Mutating a nanobody against the ribonuclease VapC

The starting design was a 116-residue nanobody set against a largely helical face of ribonuclease VapC from an Omnitrophica bacterium.

Target sequence: MKCFVDSSAWIALADRTDQYHLQASAFLRQLSASDLLHTSNYVLAETITRLRRTAGHHVAVRWAEDCRKSHLLHIHYGDQEVDDAALQIFKKYADQELSFVDCASMALMERLNIERIFAFDEDFRKSGFLLVP

Starting nanobody: EVQLQASGGGLVQAGGSLRLSCAASRSISSFLESGWYRQAPGKQRELVASIDSDGDTKYPDSVKGRFAISRDNAENTVYLQMNSLKPEDTAVYYCNTRILIFLEFWGQGTQVTVSS

A model of the two together, with the target as the first chain:
Amino acid sequence: MKCFVDSSAWIALADRTDQYHLQASAFLRQLSASDLLHTSNYVLAETITRLRRTAGHHVAVRWAEDCRKSHLLHIHYGDQEVDDAALQIFKKYADQELSFVDCASMALMERLNIERIFAFDEDFRKSGFLLVP
Amino acid sequence: EVQLQASGGGLVQAGGSLRLSCAASRSISSFLESGWYRQAPGKQRELVASIDSDGDTKYPDSVKGRFAISRDNAENTVYLQMNSLKPEDTAVYYCNTRILIFLEFWGQGTQVTVSS
């Protein structure tokens, strides 16, 4: 099963005091060898930046290195088409608290035909995606 | 869930050798890093060997030159060869592995006792 991973999931995993920490950890531990995780360069940039502040430089570096080495995680690098689509999504949802990174995630999920997002931001569900866990 | 089973401990005289095994329920080729730790009574758990996905190894000075970590992808097993054992090496030995960010798994301990 394909699943796209949002920054909110990575942060929940990294911070033991996060209200979603236990849910995020349990979900990740239950993935099988046939499950494939997807994320993007946009999510990586946002997550590294946030982890630096919340968990420290060492944790952010370790996370970034693990992401690049992991066989379970596919990192997608956006192109101009993805950027353009993300901007159109961003313009369309003016009344929601979607970041540009969220919109880039949505654009990539459409391109890749991915319905499921590992996240804790309800705006993804409101936009028609299957929010997991 | 990854299951790790540690074995190979026992009683050995000083100067002897033991080989510990850590068998994984999943292919070890997907592990980012595997390691062996030990904990003596009343002491904190300490790293004694690690091996990463590139095959790079690390050892603390206390065991360097005496212990060697290796892996066998075909057997899904990580090994710790312990030579020139000293009474100070007496401890419960634990293996661990890291698969994905913040995903760490630990095996049950195996007792190593080195008599003088």
């Amino acid at each position: 099963m394909k699943c796209f991973v949002d920054s909110s999931a990575w942060i929940a995993l990294a911070d033991r005091t996060d209200q979603y920490h236990l849910q995020a950890s349990a979900f990740l531990r239950q993935l099988s060898a046939s499950d494939l995780l997807h994320t993007s360069n946009y999510v990586l940039a946002e997550t590294i930046t946030r982890l630096r502040r919340t968990a420290g430089h060492h944790v952010a570096v370790r996370w970034a290195e693990d992401c690049r080495k992991s066989h379970l995680l596919h990192i997608h690098y956006g192109d101009q088409e993805v950027d353009d689509a993300a901007l159109q999504i961003f313009k369309k949802y003016a009344d929601q608290e979607l970041s540009f990174v969220d919109c880039a995630s949505m654009a990539l999920m459409e391109r890749l035909n991915i319905e499921r997002i590992f996240a804790f931001d309800e705006d993804f569900r409101k936009s028609g995606f299957l929010l997991v866990p | 869930e990854v299951q790790l089973q540690a074995s190979g401990g026992g009683l050995v005289q000083a100067g002897g050798s033991l080989r510990l095994s850590c068998a994984a329920s999943r292919s070890i080729s997907s592990f980012l890093e595997s390691g062996w730790y030990r904990q003596a009574p009343g002491k904190q758990r300490e790293l004694v060997a690690s091996i990463d996905s590139d095959g790079d190894t690390k050892y603390p000075d206390s065991v360097k030159g005496r212990f060697a970590i290796s892996r066998d992808n075909a057997e899904n097993t990580v090994y710790l060869q312990m030579n020139s054992l000293k009474p100070e090496d007496t401890a419960v030995y634990y293996c661990n592995t890291r698969i994905l960010i913040f995903l760490e798994f630990w095996g049950q301990g195996t007792q190593v006792t080195v008599s003088s």

All structures and outcomes here are computed predictions, plausible but untested by experiment. Numbering runs sequentially along each chain and follows no antibody scheme.

CDR3 made most of the contacts. Its I101 and F102 lay on a patch formed by target L13, A14, V59 and W63, while residues 103 to 105 ran past target R29. Salt bridges joined binder E1, D54 and R98 to target R29, K69 and D66, respectively.

1. In terms of predicted binding, I101L+L103V was an improvement over the starting design. Where I101 had touched only target W63, leucine also reached L13, A14 and D66, with a backbone hydrogen bond to D66. V103 kept target L28 and R29 and added S25, while binder F102 traded target L13, V59 and W63 for R16. The loop seemed better seated, though either mutation could have been responsible. Both were carried forward.

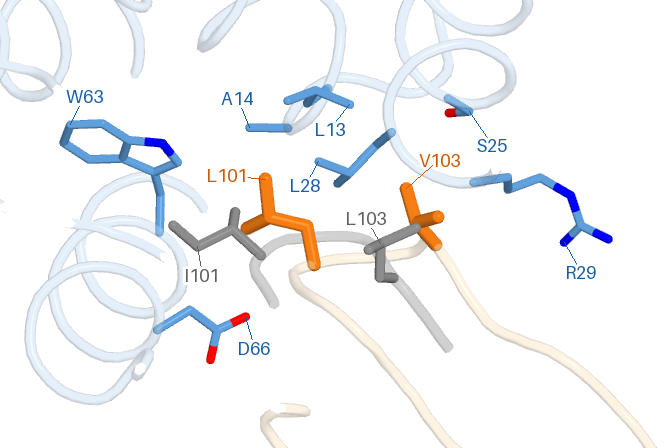
I101L+L103V among target L13, A14, S25, L28, R29, W63 and D66, with old side chains gray, new ones orange and target residues blue. The close-ups each come from a single predicted structure, whose polar contacts are dashed; some don't hold up in repeat predictions, and the text doesn't count them.

2. Introduced into this binder, R26Y+R98K was a large setback for predicted binding. R26 had hydrogen-bonded to the backbone of target L31, and R98 had paired with target D66. The variant could not be placed reliably, so there were no new contacts to explain the loss.

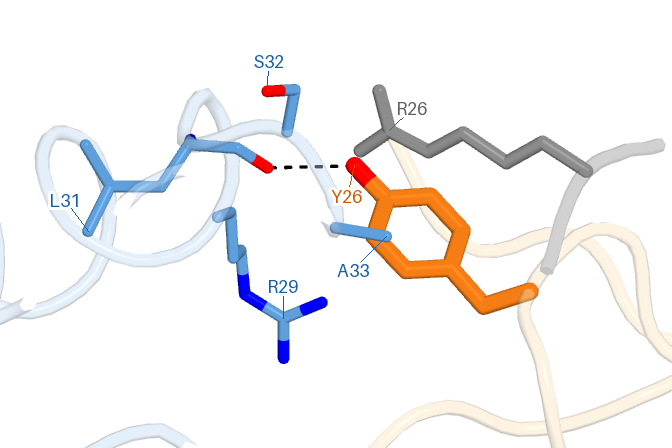
R26Y beside target R29, L31, S32 and A33.

3. Binding after I99L+L100F was predicted to be stronger. L99 kept target L28 and added L72. L100 had rested on target W10 and D66, and phenylalanine extended this to L28, W63 and C67, suggesting that the ring filled a hydrophobic hollow more completely. Binder L101 gained target R62 but no longer packed against L13 or D66. Both mutations were kept.

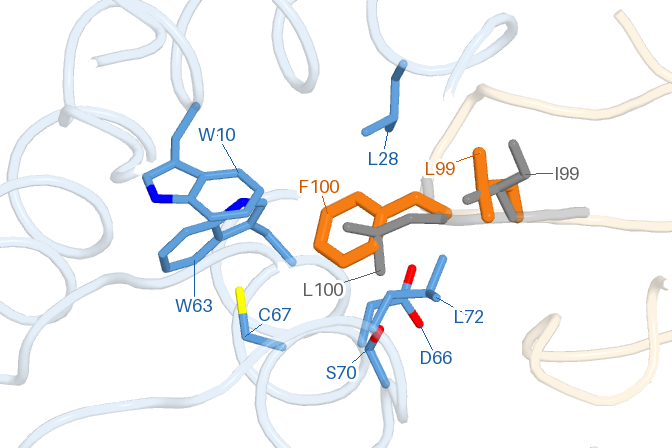
I99L+L100F with target W10, L28, W63, D66, C67, S70 and L72.

4. The binder with E104S+F105E was expected to bind far less avidly than the best design so far. The backbone hydrogen bond from position 104 to target R29 survived, and E105 formed a salt bridge with that arginine, against which F105 had lain. The likeliest reading is that an exposed charge pair was a poor substitute for an aromatic ring's packing.

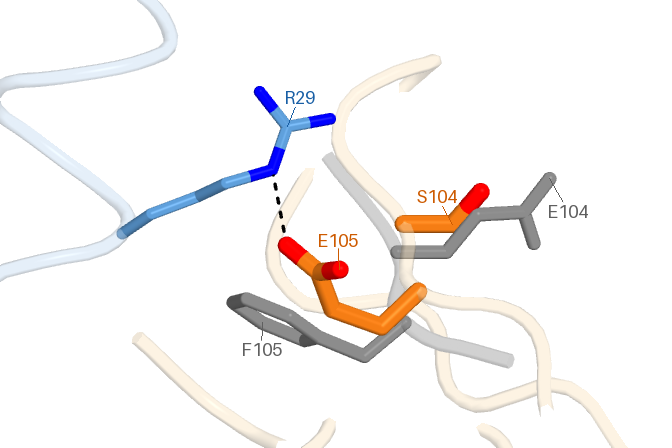
E104S+F105E next to target R29.

5. For the R26I+D52N variant, predicted affinity stayed about level with the best design so far. I26 exchanged hydrogen bonds to the backbone of target R29 and L31 for packing against S32 and A33, and N52 gave up the salt bridge to target K69. Binder L99 and F100 lost some packing, but new backbone hydrogen bonds from binder E1 and V2 may have compensated. The pair was not kept.

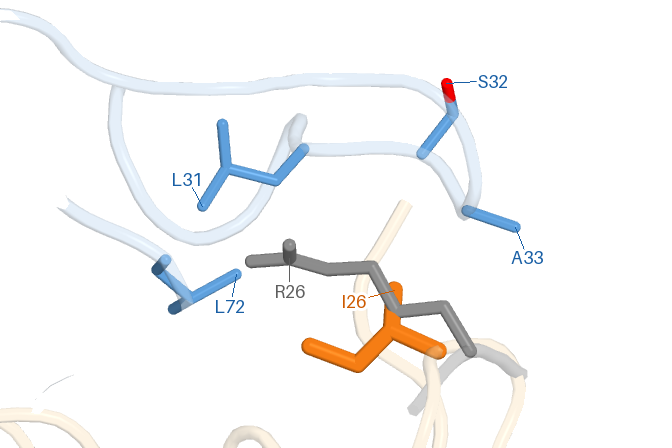
R26I near target L31, S32, A33 and L72, with the old binder laid onto the new pose.

6. The L101I+F102N variant was predicted to bind less tightly than the best design so far. I101 retained leucine's contacts and added target V59. N102 hydrogen-bonded to target R16 and the backbone of A14, both of which the phenylalanine had leaned on. These contacts did not explain the decline.

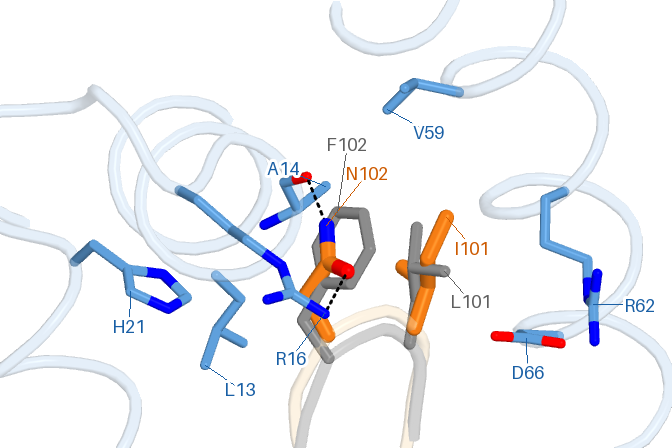
L101I+F102N among target L13, A14, R16, H21, V59, R62 and D66.

7. In terms of modelled binding, S53F+R98E was a large step backward from the best design so far. R98 had paired with target D66 while sitting near R62; glutamate paired with R62 but faced the like charge of D66. F53 picked up target H71, while binder D52 lost its bridge to target K69 and binder F100 left target L28. This suggested that D66 was the more useful charge to satisfy, though S53F may have shared the blame.

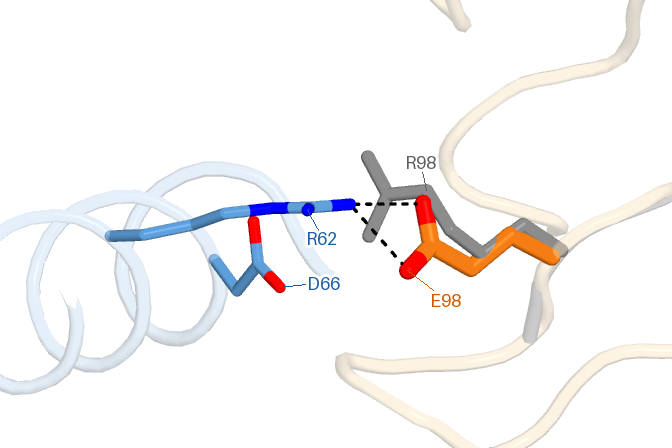
R98E with target R62 and D66.

8. Introduced into the best design so far, F100N+E104Y was a severe setback for predicted binding. F100 had nestled among target W10, L28, W63, D66 and C67, and E104 had made a backbone hydrogen bond to target R29. No dependable pose emerged, but a small polar amide would probably suit the ring's greasy site poorly.

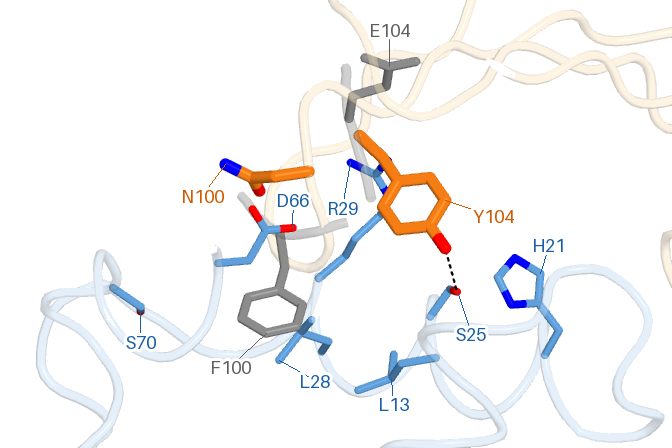
F100N+E104Y with target L13, H21, S25, L28, R29, D66 and S70.

9. Binding after R26H+L101V was computed to be weaker than for the best design so far. H26 lost the arginine's hydrogen bonds to the target backbone and found no stable partner. V101 kept leucine's contacts, but binder F100 slipped off target W63 and binder V103 off target R29. The shorter, beta-branched valine may have disturbed the loop, although its effect was not isolated.

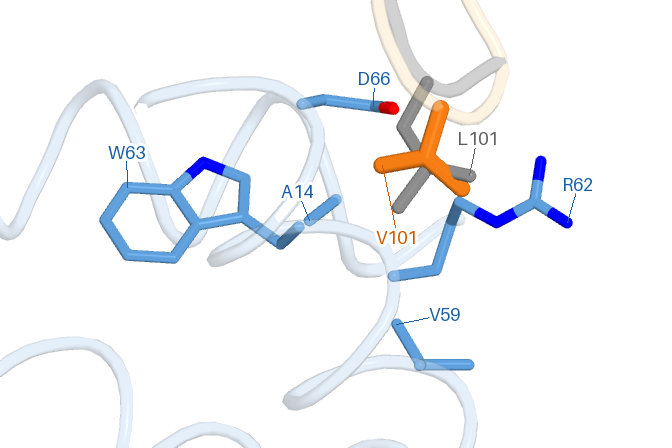
L101V against target A14, V59, R62, W63 and D66.

10. The binder with F100L+L101I was expected to bind less avidly than the best design so far. Of the ring's target partners, L100 held only W10 and L28. I101 lost target A14, R62 and the backbone hydrogen bond to D66, and binder F102 returned from target R16 to L13, V59 and W63. Restoring these starting residues apparently restored much of the loop's original seating.

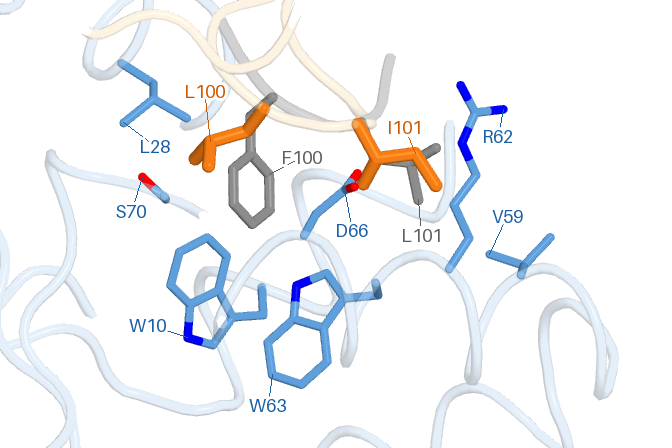
F100L+L101I among target W10, L28, V59, R62, W63, D66 and S70.

11. For the F100P+F102Y variant, predicted affinity fell far below that of the best design so far. The two phenylalanines had covered the target's W10 hollow and its A14 and R16, and the variant gave no trustworthy pose for comparison. Proline, which removes the ring and constrains the backbone, was the likelier culprit on chemical grounds.

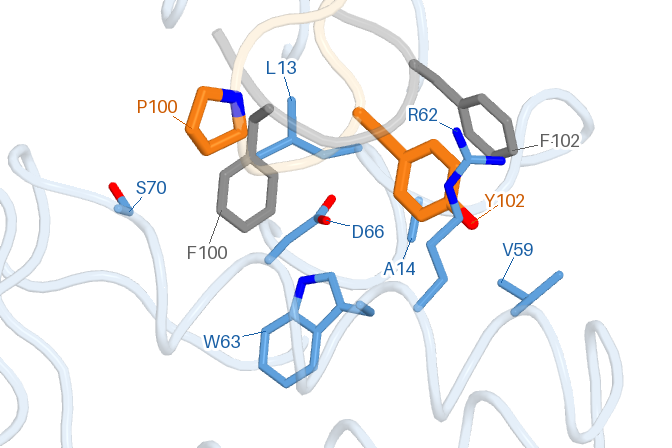
F100P+F102Y with target L13, A14, V59, R62, W63, D66 and S70.

12. The S30F+E104L variant was predicted to bind about as well as the best design so far. S30 had touched target L72, and phenylalanine added A33 and H71, without a clear net benefit. L104 preserved the hydrogen bond to target R29, as befits a contact made through the backbone. Neither mutation was kept.

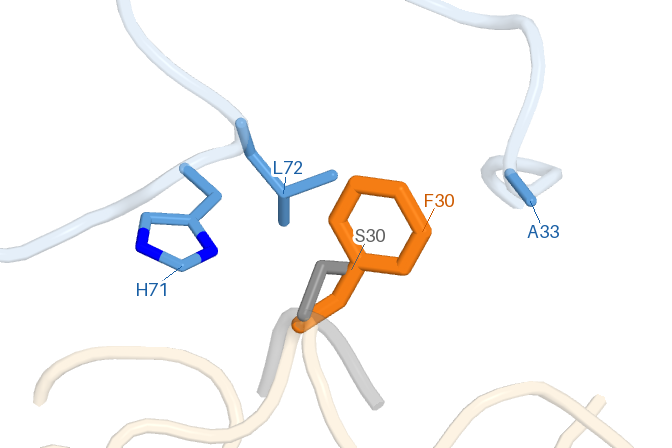
S30F beside target A33, H71 and L72.

13. In terms of predicted binding, R98N+L99R was a long step back from the best design so far. N98 lost the salt bridge to target D66 and only grazed R62. R99 kept target L72 but replaced packing against L28 with hydrogen bonds to the backbone of L28 and L31. Binder F100 and L101 both came off target W63, so the new polar contacts probably could not repay the lost bridge and packing.

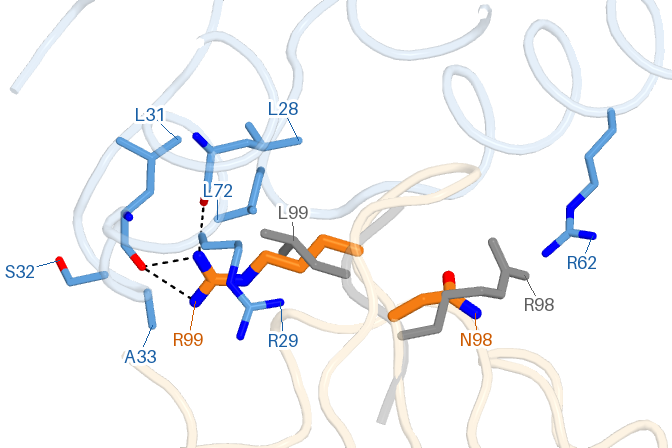
R98N+L99R with target L28, R29, L31, S32, A33, R62 and L72.

14. Introduced into the best design so far, R26T+F105L was a major setback for computed binding. T26 lost the arginine's hydrogen bonds and merely brushed target S32 and A33, and binder D52 lost its bridge to target K69. L105 still lay against target R29. Since replacing R26 had been tolerated in trial 5, the missing ring at 105 was a reasonable suspect, though the contacts did not settle it.

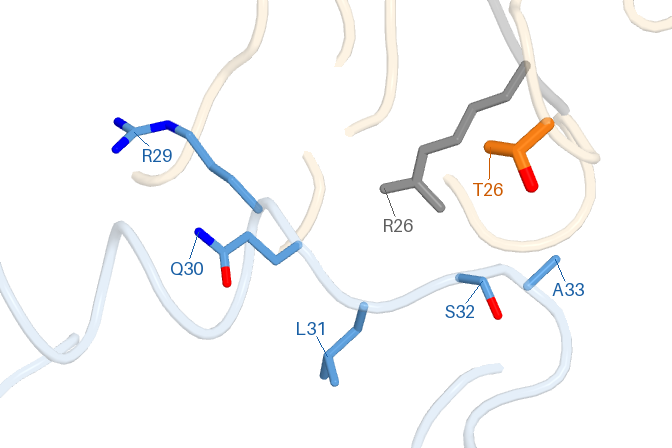
R26T near target R29, Q30, L31, S32 and A33.

15. Binding after S30Y+F102N was predicted to be stronger than for the best design so far. Y30 kept the serine's contact with target L72 and added S32 and A33. Where F102 had leaned on target A14 and R16, asparagine hydrogen-bonded to R16 and the backbone of L13 and A14, and rested against R16 and H21. An amide plausibly suits this polar helix end, but F102N had also been part of the decline in trial 6, so it could not be credited alone. Both mutations were kept.

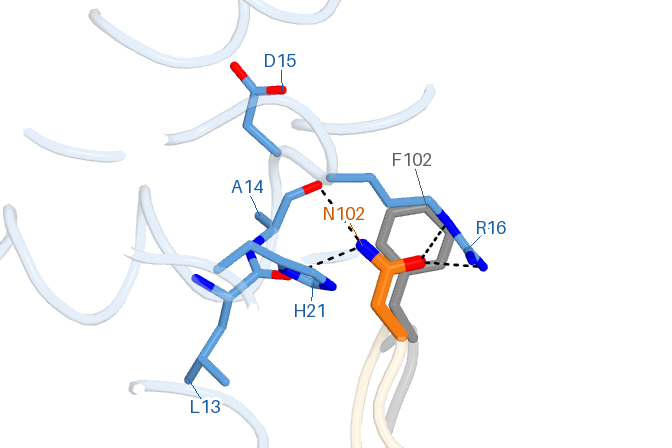
F102N among target L13, A14, D15, R16 and H21.

The best design overall came from trial 15 and carried S30Y+I99L+L100F+I101L+F102N+L103V. It was predicted to bind far better than the start, with moderate confidence in the modelled interface.

Final nanobody: EVQLQASGGGLVQAGGSLRLSCAASRSISYFLESGWYRQAPGKQRELVASIDSDGDTKYPDSVKGRFAISRDNAENTVYLQMNSLKPEDTAVYYCNTRLFLNVEFWGQGTQVTVSS

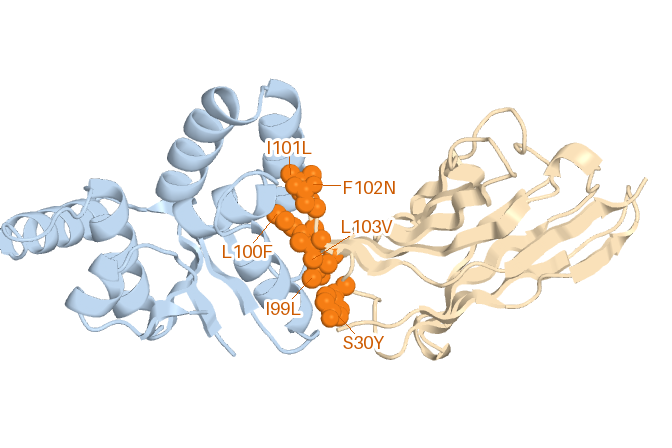
The whole final complex, with the target pale blue, the binder pale orange and side chains that differ from the start as orange spheres.

Against this target, the predictions favor a CDR3 with a hydrophobic center: phenylalanine at 100 against target W10, L28, W63 and C67, leucines at 99 and 101, and valine at 103. Around it, they favor arginine at 98 for target D66 and an aromatic ring at 105 against target R29. Tyrosine at 30 together with asparagine at 102 suits the edges, while position 104 appears to work through its backbone. The changes to avoid are smaller or polar residues at 100, beta-branched ones at 101, a charge at 99, and replacement of binder R98 or F105. Because mutations always came in pairs, each of these single-position preferences remains an inference.